Nanobody substitutions against Protein MIX23

A lysine on a helix of the target, Protein MIX23, meets both an acidic side chain and the backbone of the starting nanobody. Around it lies a mostly helical surface of mixed charged and hydrophobic residues. Every structure and outcome here is computed, and none is measured.

Target: MAASMNKECDCSDFMKFQECLKTMRTVDDRIIHGLNTAIPTKLFASKVDVTETCKGLYEEIIQSHQARERAIRKCVTESGDIVMELSKQRDNDMDNIELLKDLRTAQTKLRLMKSEFYVDEIVNDRTFKAFYERCGTALKFPNKPRL

Starting nanobody: QVQLVESGGGSVQAGGSLRLSCAASGNTFSDLDFGWFRQAPGKEREGVAALGHYFPKTYYADSVKGRFTVSLDNAKNTVYLQMNSLKPEDTALYYCAADHFIGPRSLYRTSELRYWGQGTQVTVSA

Folding the sequences together gives this model.
């Protein structure tokens, strides 16, 4: 359903954001499982179109990884805007200890959210490695898709 | 507000080296990621290199891998692009850009980036 592809993570709470990403990343586990079970033995290969199965899985990988990247980018952008606003306010109120604490908290949250891109890169690389090991004889697939 | 000022461009013979600098103003240098982009006459702007601030992950376009190195100096609020083994094809106006996140896809999606410098010209003669 198109509605499930538009699910947004809650950017206001890092723990909820992290849980949202963890759920989205289980899709990669399902895809890897599908790769391991959908590519038949030699006997069954004559009855299954391996190329079509690999095409379908490839498109699913791309779509899933792009959706996850969009979710991370949205929250990083929102958090970055908060950091810039607090920094601007601090420039006009340098002795405000509460404002400095708020700025530091926002900067920490931004850094933590940005680290999820790094985790995402590792997960994505693992999924594509598994994909190319099972489907790599298909000349139709780019070797290093842009994420 | 962040201002980015590039310097270090110039003319050089093929095989030569140049180092570009991008000085960033403001208190938010450590909160930003940076990238280098270039535009040759009549061509689309393209990504050259990117660097994440807290995660020392660097990304390079295939055309420059092994020849260019991106780095930063937090004390000077400055990002560098070391360009070695320059080729005539590297001739372009080089831009520094910044945003809260710059990753490998950012090299291909330049319209997403918020802060840009004015550019510095690099010319490589045969």
């Amino acid at each position: 359903m198109a509605a499930s592809m538009n699910k947004e993570c809650d950017c206001s709470d890092f723990m909820k954001f992290q849980e949202c990403l963890k759920t989205m990343r289980t899709v990669d586990d399902r895809i890897i499982h599908g790769l391991n079970t959908a590519i038949p033995t030699k006997l069954f290969a004559s009855k299954v179109d391996v190329t079509e199965t690999c095409k379908g899985l490839y498109e699913e990988i791309i779509q899933s990884h792009q959706a996850r990247e969009r979710a991370i980018r949205k929250c990083v952008t929102e958090s970055g805007d908060i950091v810039m606003e607090l920094s601007k306010q601090r420039d006009n109120d340098m002795d405000n200890i509460e404002l400095l604490k708020d700025l530091r908290t926002a900067q920490t949250k931004l850094r933590l959210m940005k680290s999820e891109f790094y985790v995402d890169e590792i997960v994505n690389d693992r999924t594509f490695k598994a994909f190319y090991e099972r489907c790599g004889t298909a000349l139709k697939f780019p070797n290093k898709p842009r994420l | 507000q962040v201002q980015l000022v590039e310097s270090g461009g110039g003319s050089v013979q093929a095989g030569g080296s140049l180092r570009l600098s991008c000085a960033a103003s403001g208190n938010t240098f450590s909160d930003l990621d940076f990238g280098w982009f270039r535009q040759a006459p009549g061509k689309e702007r393209e990504g050259v290199a990117a660097l994440g601030h807290y995660f020392p992950k660097t990304y390079y376009a295939d055309s420059v891998k092994g020849r260019f190195t991106v780095s930063l100096d937090n004390a000077k609020n400055t990002v560098y692009l070391q360009m070695n083994s320059l080729k005539p094809e590297d001739t372009a106006l080089y831009y520094c850009a910044a945003d809260h996140f710059i990753g490998p896809r950012s090299l291909y999606r330049t319209s997403e980036l918020r802060y840009w410098g004015q550019g510095t010209q690099v010319t490589v003669s045969a």

Numbering runs sequentially along each chain, not by an antibody scheme. Residues belong to the binder unless marked as the target's.

1. What does Y108->L do in CDR3? Prediction: it is tolerated, and the starting design remains the running best. Tyrosine rests against target R146, whereas leucine only grazes target P145. The ring's contact appears dispensable.

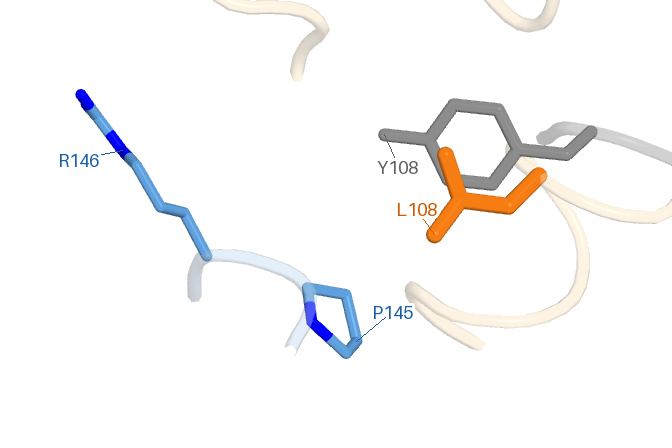
Y108->L near target P145 and R146, with the old side chain gray, the new one orange and target residues blue. The close-ups each come from a single predicted structure, whose polar contacts are dashed; the description keeps to bonds found in a majority of the models.

2. How does CDR3 respond to F101->D with R114->F? Prediction: the design is a far poorer predicted binder, with no reliable placement on the target. It gives up F101's packing against target F117 and R114's salt bridge to target D81. Putting charge at a hydrophobic contact is plausibly costly, but neither substitution is tested alone.

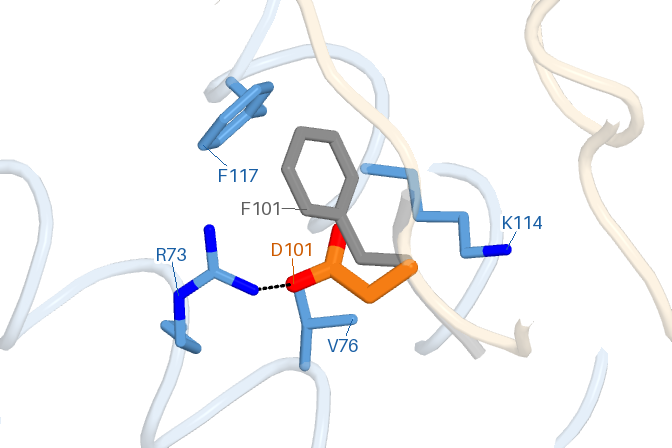
F101->D with target R73, V76, K114 and F117.

3. What follows from D31->T in CDR1, F55->G and K57->T in CDR2, and Y115->L in CDR3? Prediction: the calculation disfavors the set. T31 keeps touching target V83 but loses the hydrogen bond to target Q107. Gone too are F55's contact with target S115, K57's salt bridge to target E121 and Y115's contact with target M84. The binder shifts, and the losses may add up.

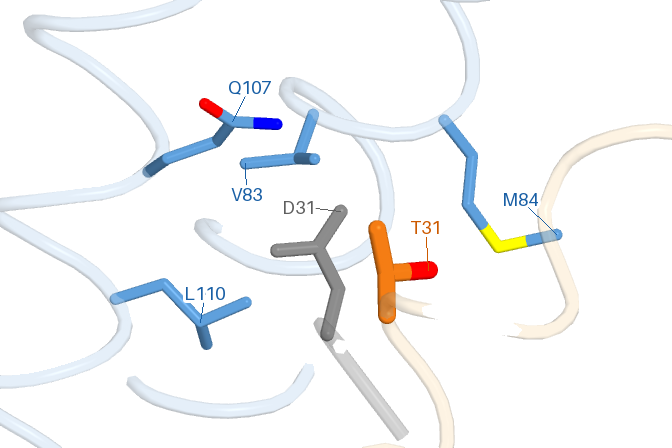
D31->T with target V83, M84, Q107 and L110.

4. What about T28->S and D33->N in CDR1, with S106->G and R109->V in CDR3? Prediction: together they are severely damaging, leaving the binding position uncertain. Previously, T28 lies against target M84, S106 brushes target R73, and D33 and R109 pair with target K114 and E69, respectively. Removing those charges may be responsible.

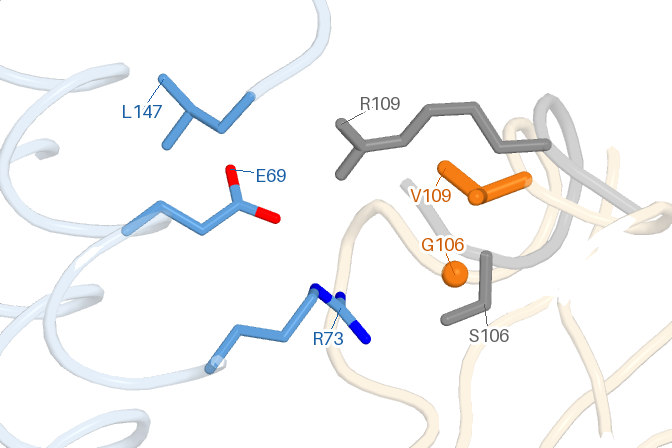
R109->V and S106->G laid onto the earlier design's pose, with target E69, R73 and L147.

5. How do D33->E, K57->R, F101->N and Y115->K fare across the CDRs? Prediction: they are strongly disfavored, and no dependable complex emerges. The first two keep the charges that pair with target K114 and E121 but alter their geometry. The others replace rings touching target F117 and M84 with polar groups. A polar residue at 101 is again a suspect, though only one of several.

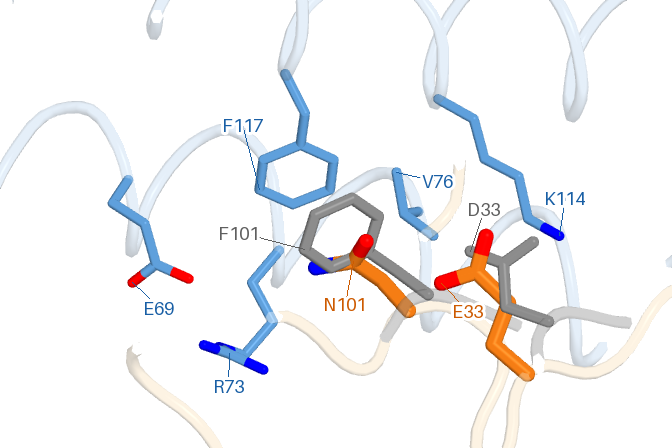
F101->N and D33->E with target R73, V76, K114 and F117.

6. What happens with P104->R in CDR3? Prediction: this is a better predicted binder and becomes the running best. Proline makes no lasting contact, while arginine forms a salt bridge with target D125 and lies against target K144. The new pair apparently outweighs that nearby positive charge and the loss of K57's salt bridge and Y115's packing.

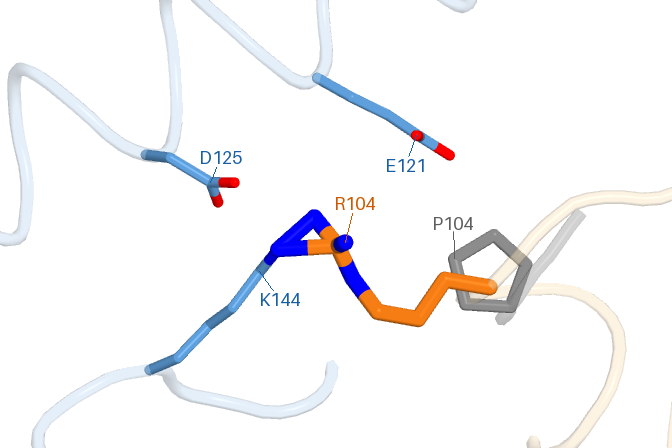
P104->R with target E121, D125 and K144.

7. What is the effect of Y54->G in CDR2? Prediction: it is roughly neutral, so the running best stands. The ring's contact with target R111 disappears, as does a hydrogen bond from N27 to target S87, suggesting that neither contributes much.

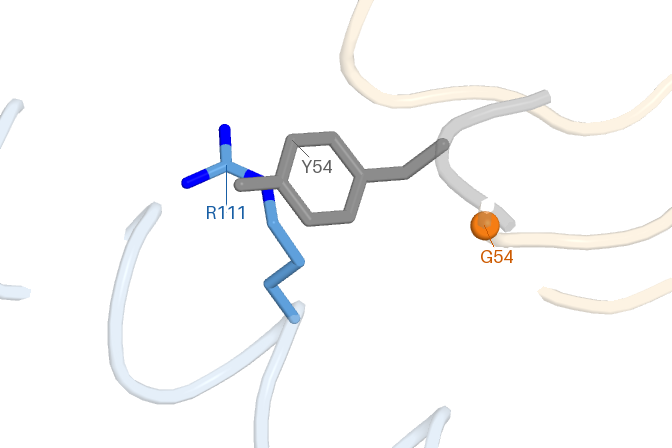
Y54->G beside target R111.

8. What if Y54->G joins K57->I in CDR2 and H100->W and I102->V in CDR3? Prediction: the combination is advantageous, and all of it enters the running best. G54 again leaves target R111, I57 retains lysine's contact with target Y118, and position 102 stays out of steady contact. Like histidine, W100 sits against target G80, M84 and L110, with a backbone hydrogen bond to target K114. Its larger ring may cover that nonpolar patch better. Elsewhere, D31's backbone bonds to target K114, and R105 and R109 gain salt bridges to target D120 and E69. No single substitution can be credited.

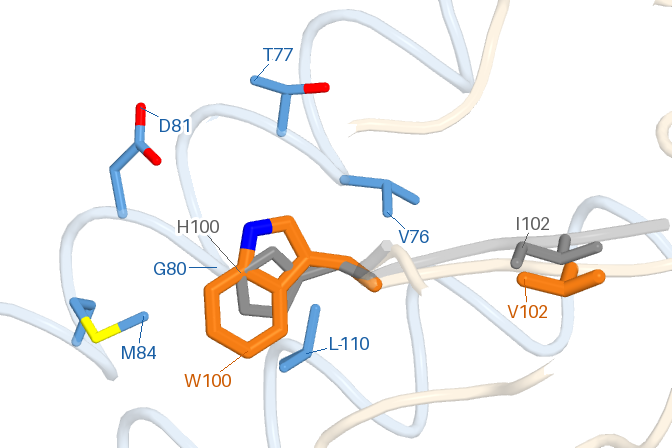
H100->W and I102->V with target V76, G80, M84 and L110.

9. How do D31->E in CDR1 and W100->L in CDR3 compare with the running best? Prediction: they give a poorer predicted binder. E31 keeps the hydrogen bond to target Q107 and touches target V83, but loses the backbone bond to target K114. L100 still meets target G80 and M84 but no longer reaches target L110. Either loss could explain the decline.

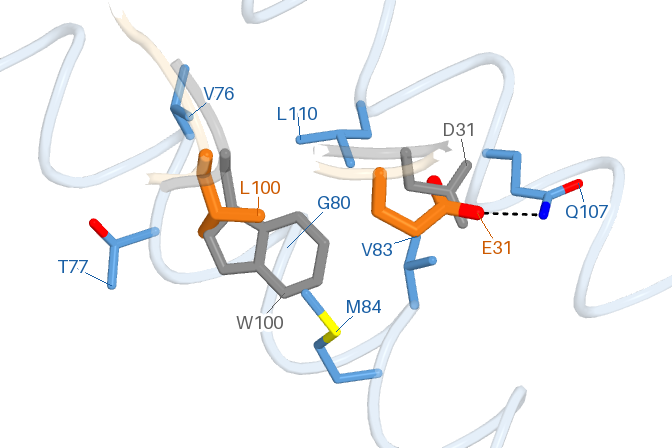
W100->L and D31->E with target G80, V83, M84, Q107 and L110.

10. What comes of G52->A in CDR2 with F101->L in CDR3? Prediction: the calculation favors the pair, and both pass into the running best. Alanine's methyl group settles against target Y118, which glycine hardly reaches. Leucine keeps phenylalanine's contacts with target F117 and Y118, adds target R73, V76 and K114, and bonds through its backbone to target R73. The backbones of G54 and V102 also gain hydrogen bonds to target R111 and Y118. A closer fit seems to offset the loss of the salt bridges gained in design 8.

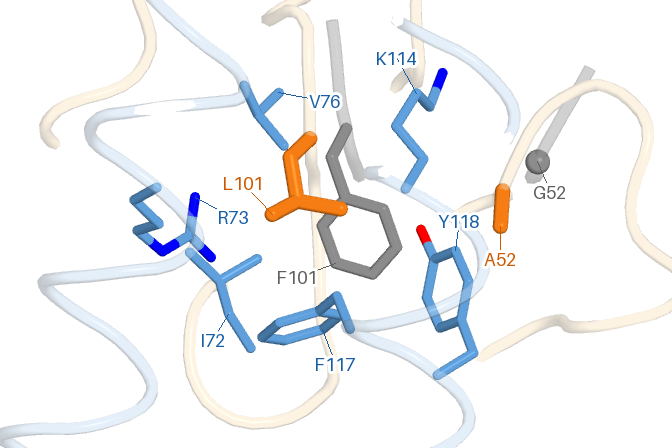
F101->L and G52->A with target R73, V76, K114, F117 and Y118.

11. What results from A52->H in CDR2 with L101->Y, R104->Y and Y108->D in CDR3? Prediction: the set is damaging. H52 still touches target Y118, but D108 leaves target R146. Y101 gains a hydrogen bond to target E121 while losing target R73, V76 and K114. Y104 trades the salt bridge to target D125 for packing along target P145, R146 and L147. The new contacts apparently fail to compensate.

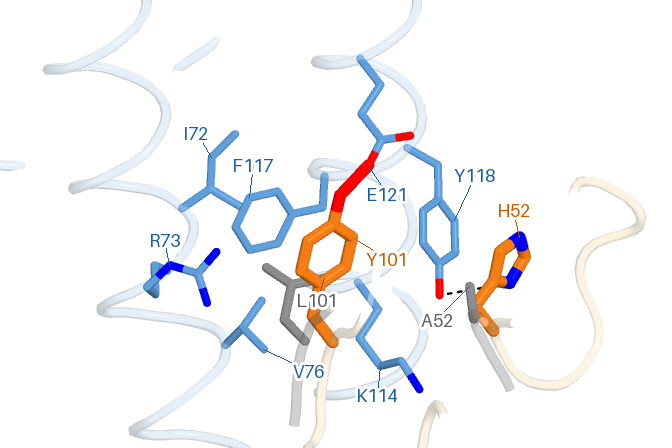
L101->Y and A52->H with target R73, V76, F117, Y118 and E121.

12. What does S106->D bring to CDR3? Prediction: it makes little difference and is not kept. A hydrogen bond to target R73 becomes a salt bridge, but L101's backbone bond to that arginine is lost and R109 now sits near its like charge. These effects may cancel.

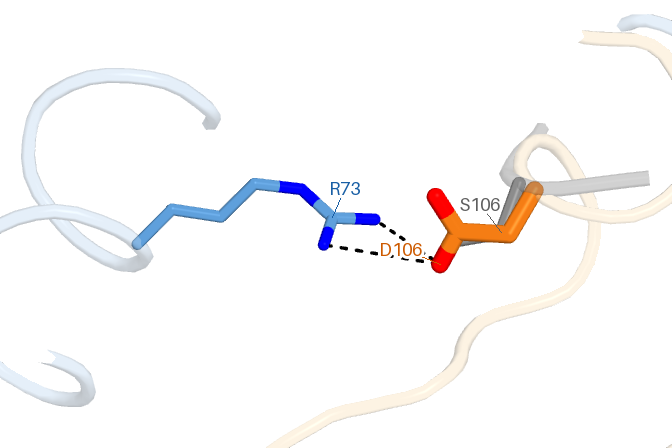
S106->D beside target R73.

13. What happens with L101->F alone? Prediction: the calculation disfavors it. The ring retains target F117 and Y118 but loses target R73, V76 and K114, while hydrogen bonds from D33 and V102 to target Y118 disappear. This isolates leucine's advantage, probably because its compact, branched shape fits where a flat ring does not.

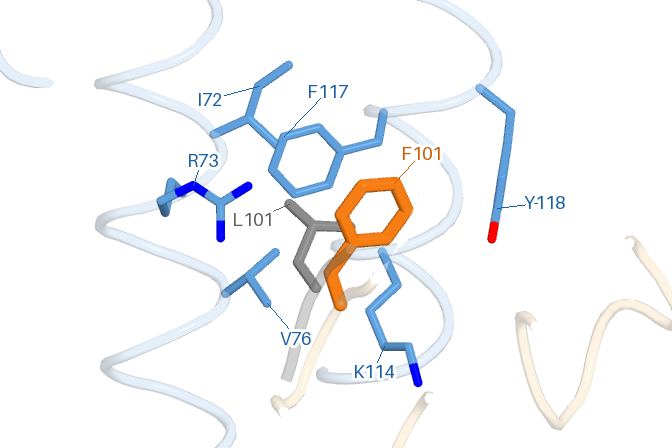
L101->F with target R73, V76, K114, F117 and Y118.

14. How does CDR3 take V102->I, R109->G, R114->N and Y115->D? Prediction: the set is tolerated, leaving the running best unchanged. I102 preserves the backbone bond to target Y118. R109 and Y115 have only glancing contacts to lose, and N114 drops the salt bridge to target D81. That bridge appears expendable here, which points more suspicion at F101->D in design 2.

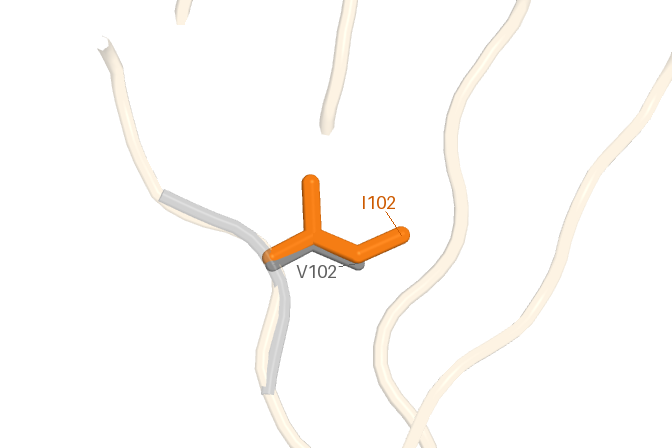
Close-up of V102->I, with no target residue near enough to be drawn.

15. What does G54->Y do in CDR2? Prediction: the result is essentially unchanged, and glycine stays. A backbone hydrogen bond to target R111 gives way to ring packing on the same residue. As in design 7, either residue serves.

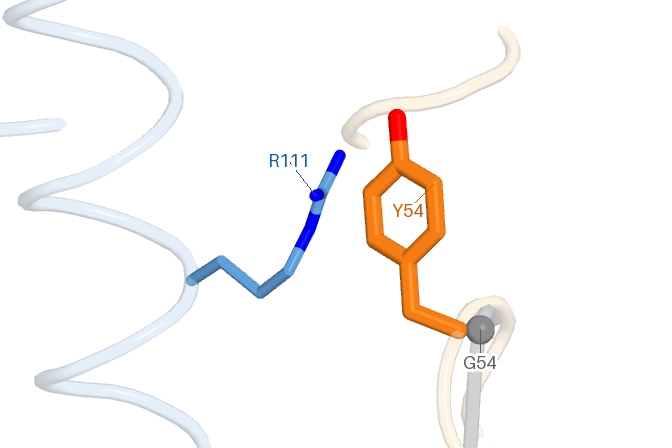
G54->Y beside target R111.

The overall best is design 10, a far better predicted binder than the start. It carries G52->A, Y54->G, K57->I, H100->W, F101->L, I102->V and P104->R.

Final nanobody: QVQLVESGGGSVQAGGSLRLSCAASGNTFSDLDFGWFRQAPGKEREGVAALAHGFPITYYADSVKGRFTVSLDNAKNTVYLQMNSLKPEDTALYYCAADWLVGRRSLYRTSELRYWGQGTQVTVSA

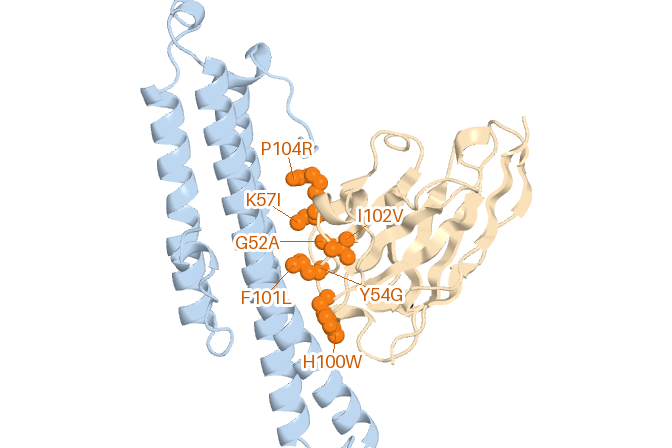
The whole final complex, with the target pale blue, the binder pale orange and side chains that differ from the start as orange spheres.

The predictions favor a hydrophobic CDR3 center with charged partners around it. The clearest preferences are leucine at 101, among target R73, V76, K114, F117 and Y118, and arginine at 104, facing target D125. Support from combined substitutions extends to tryptophan at 100 over target G80, M84 and L110, and to alanine at 52 and isoleucine at 57 against target Y118. The better designs also retain F55 and the aspartates at 31 and 33, which engage target Q107 and K114.

Positions 54, 102, 106, 108, 109, 114 and 115 each accept at least one alternative without a predicted gain. The calculations argue against phenylalanine in place of L101 and, less directly, against tyrosine or polar residues there, leucine at 100, and replacing D31 or D33, even with glutamate.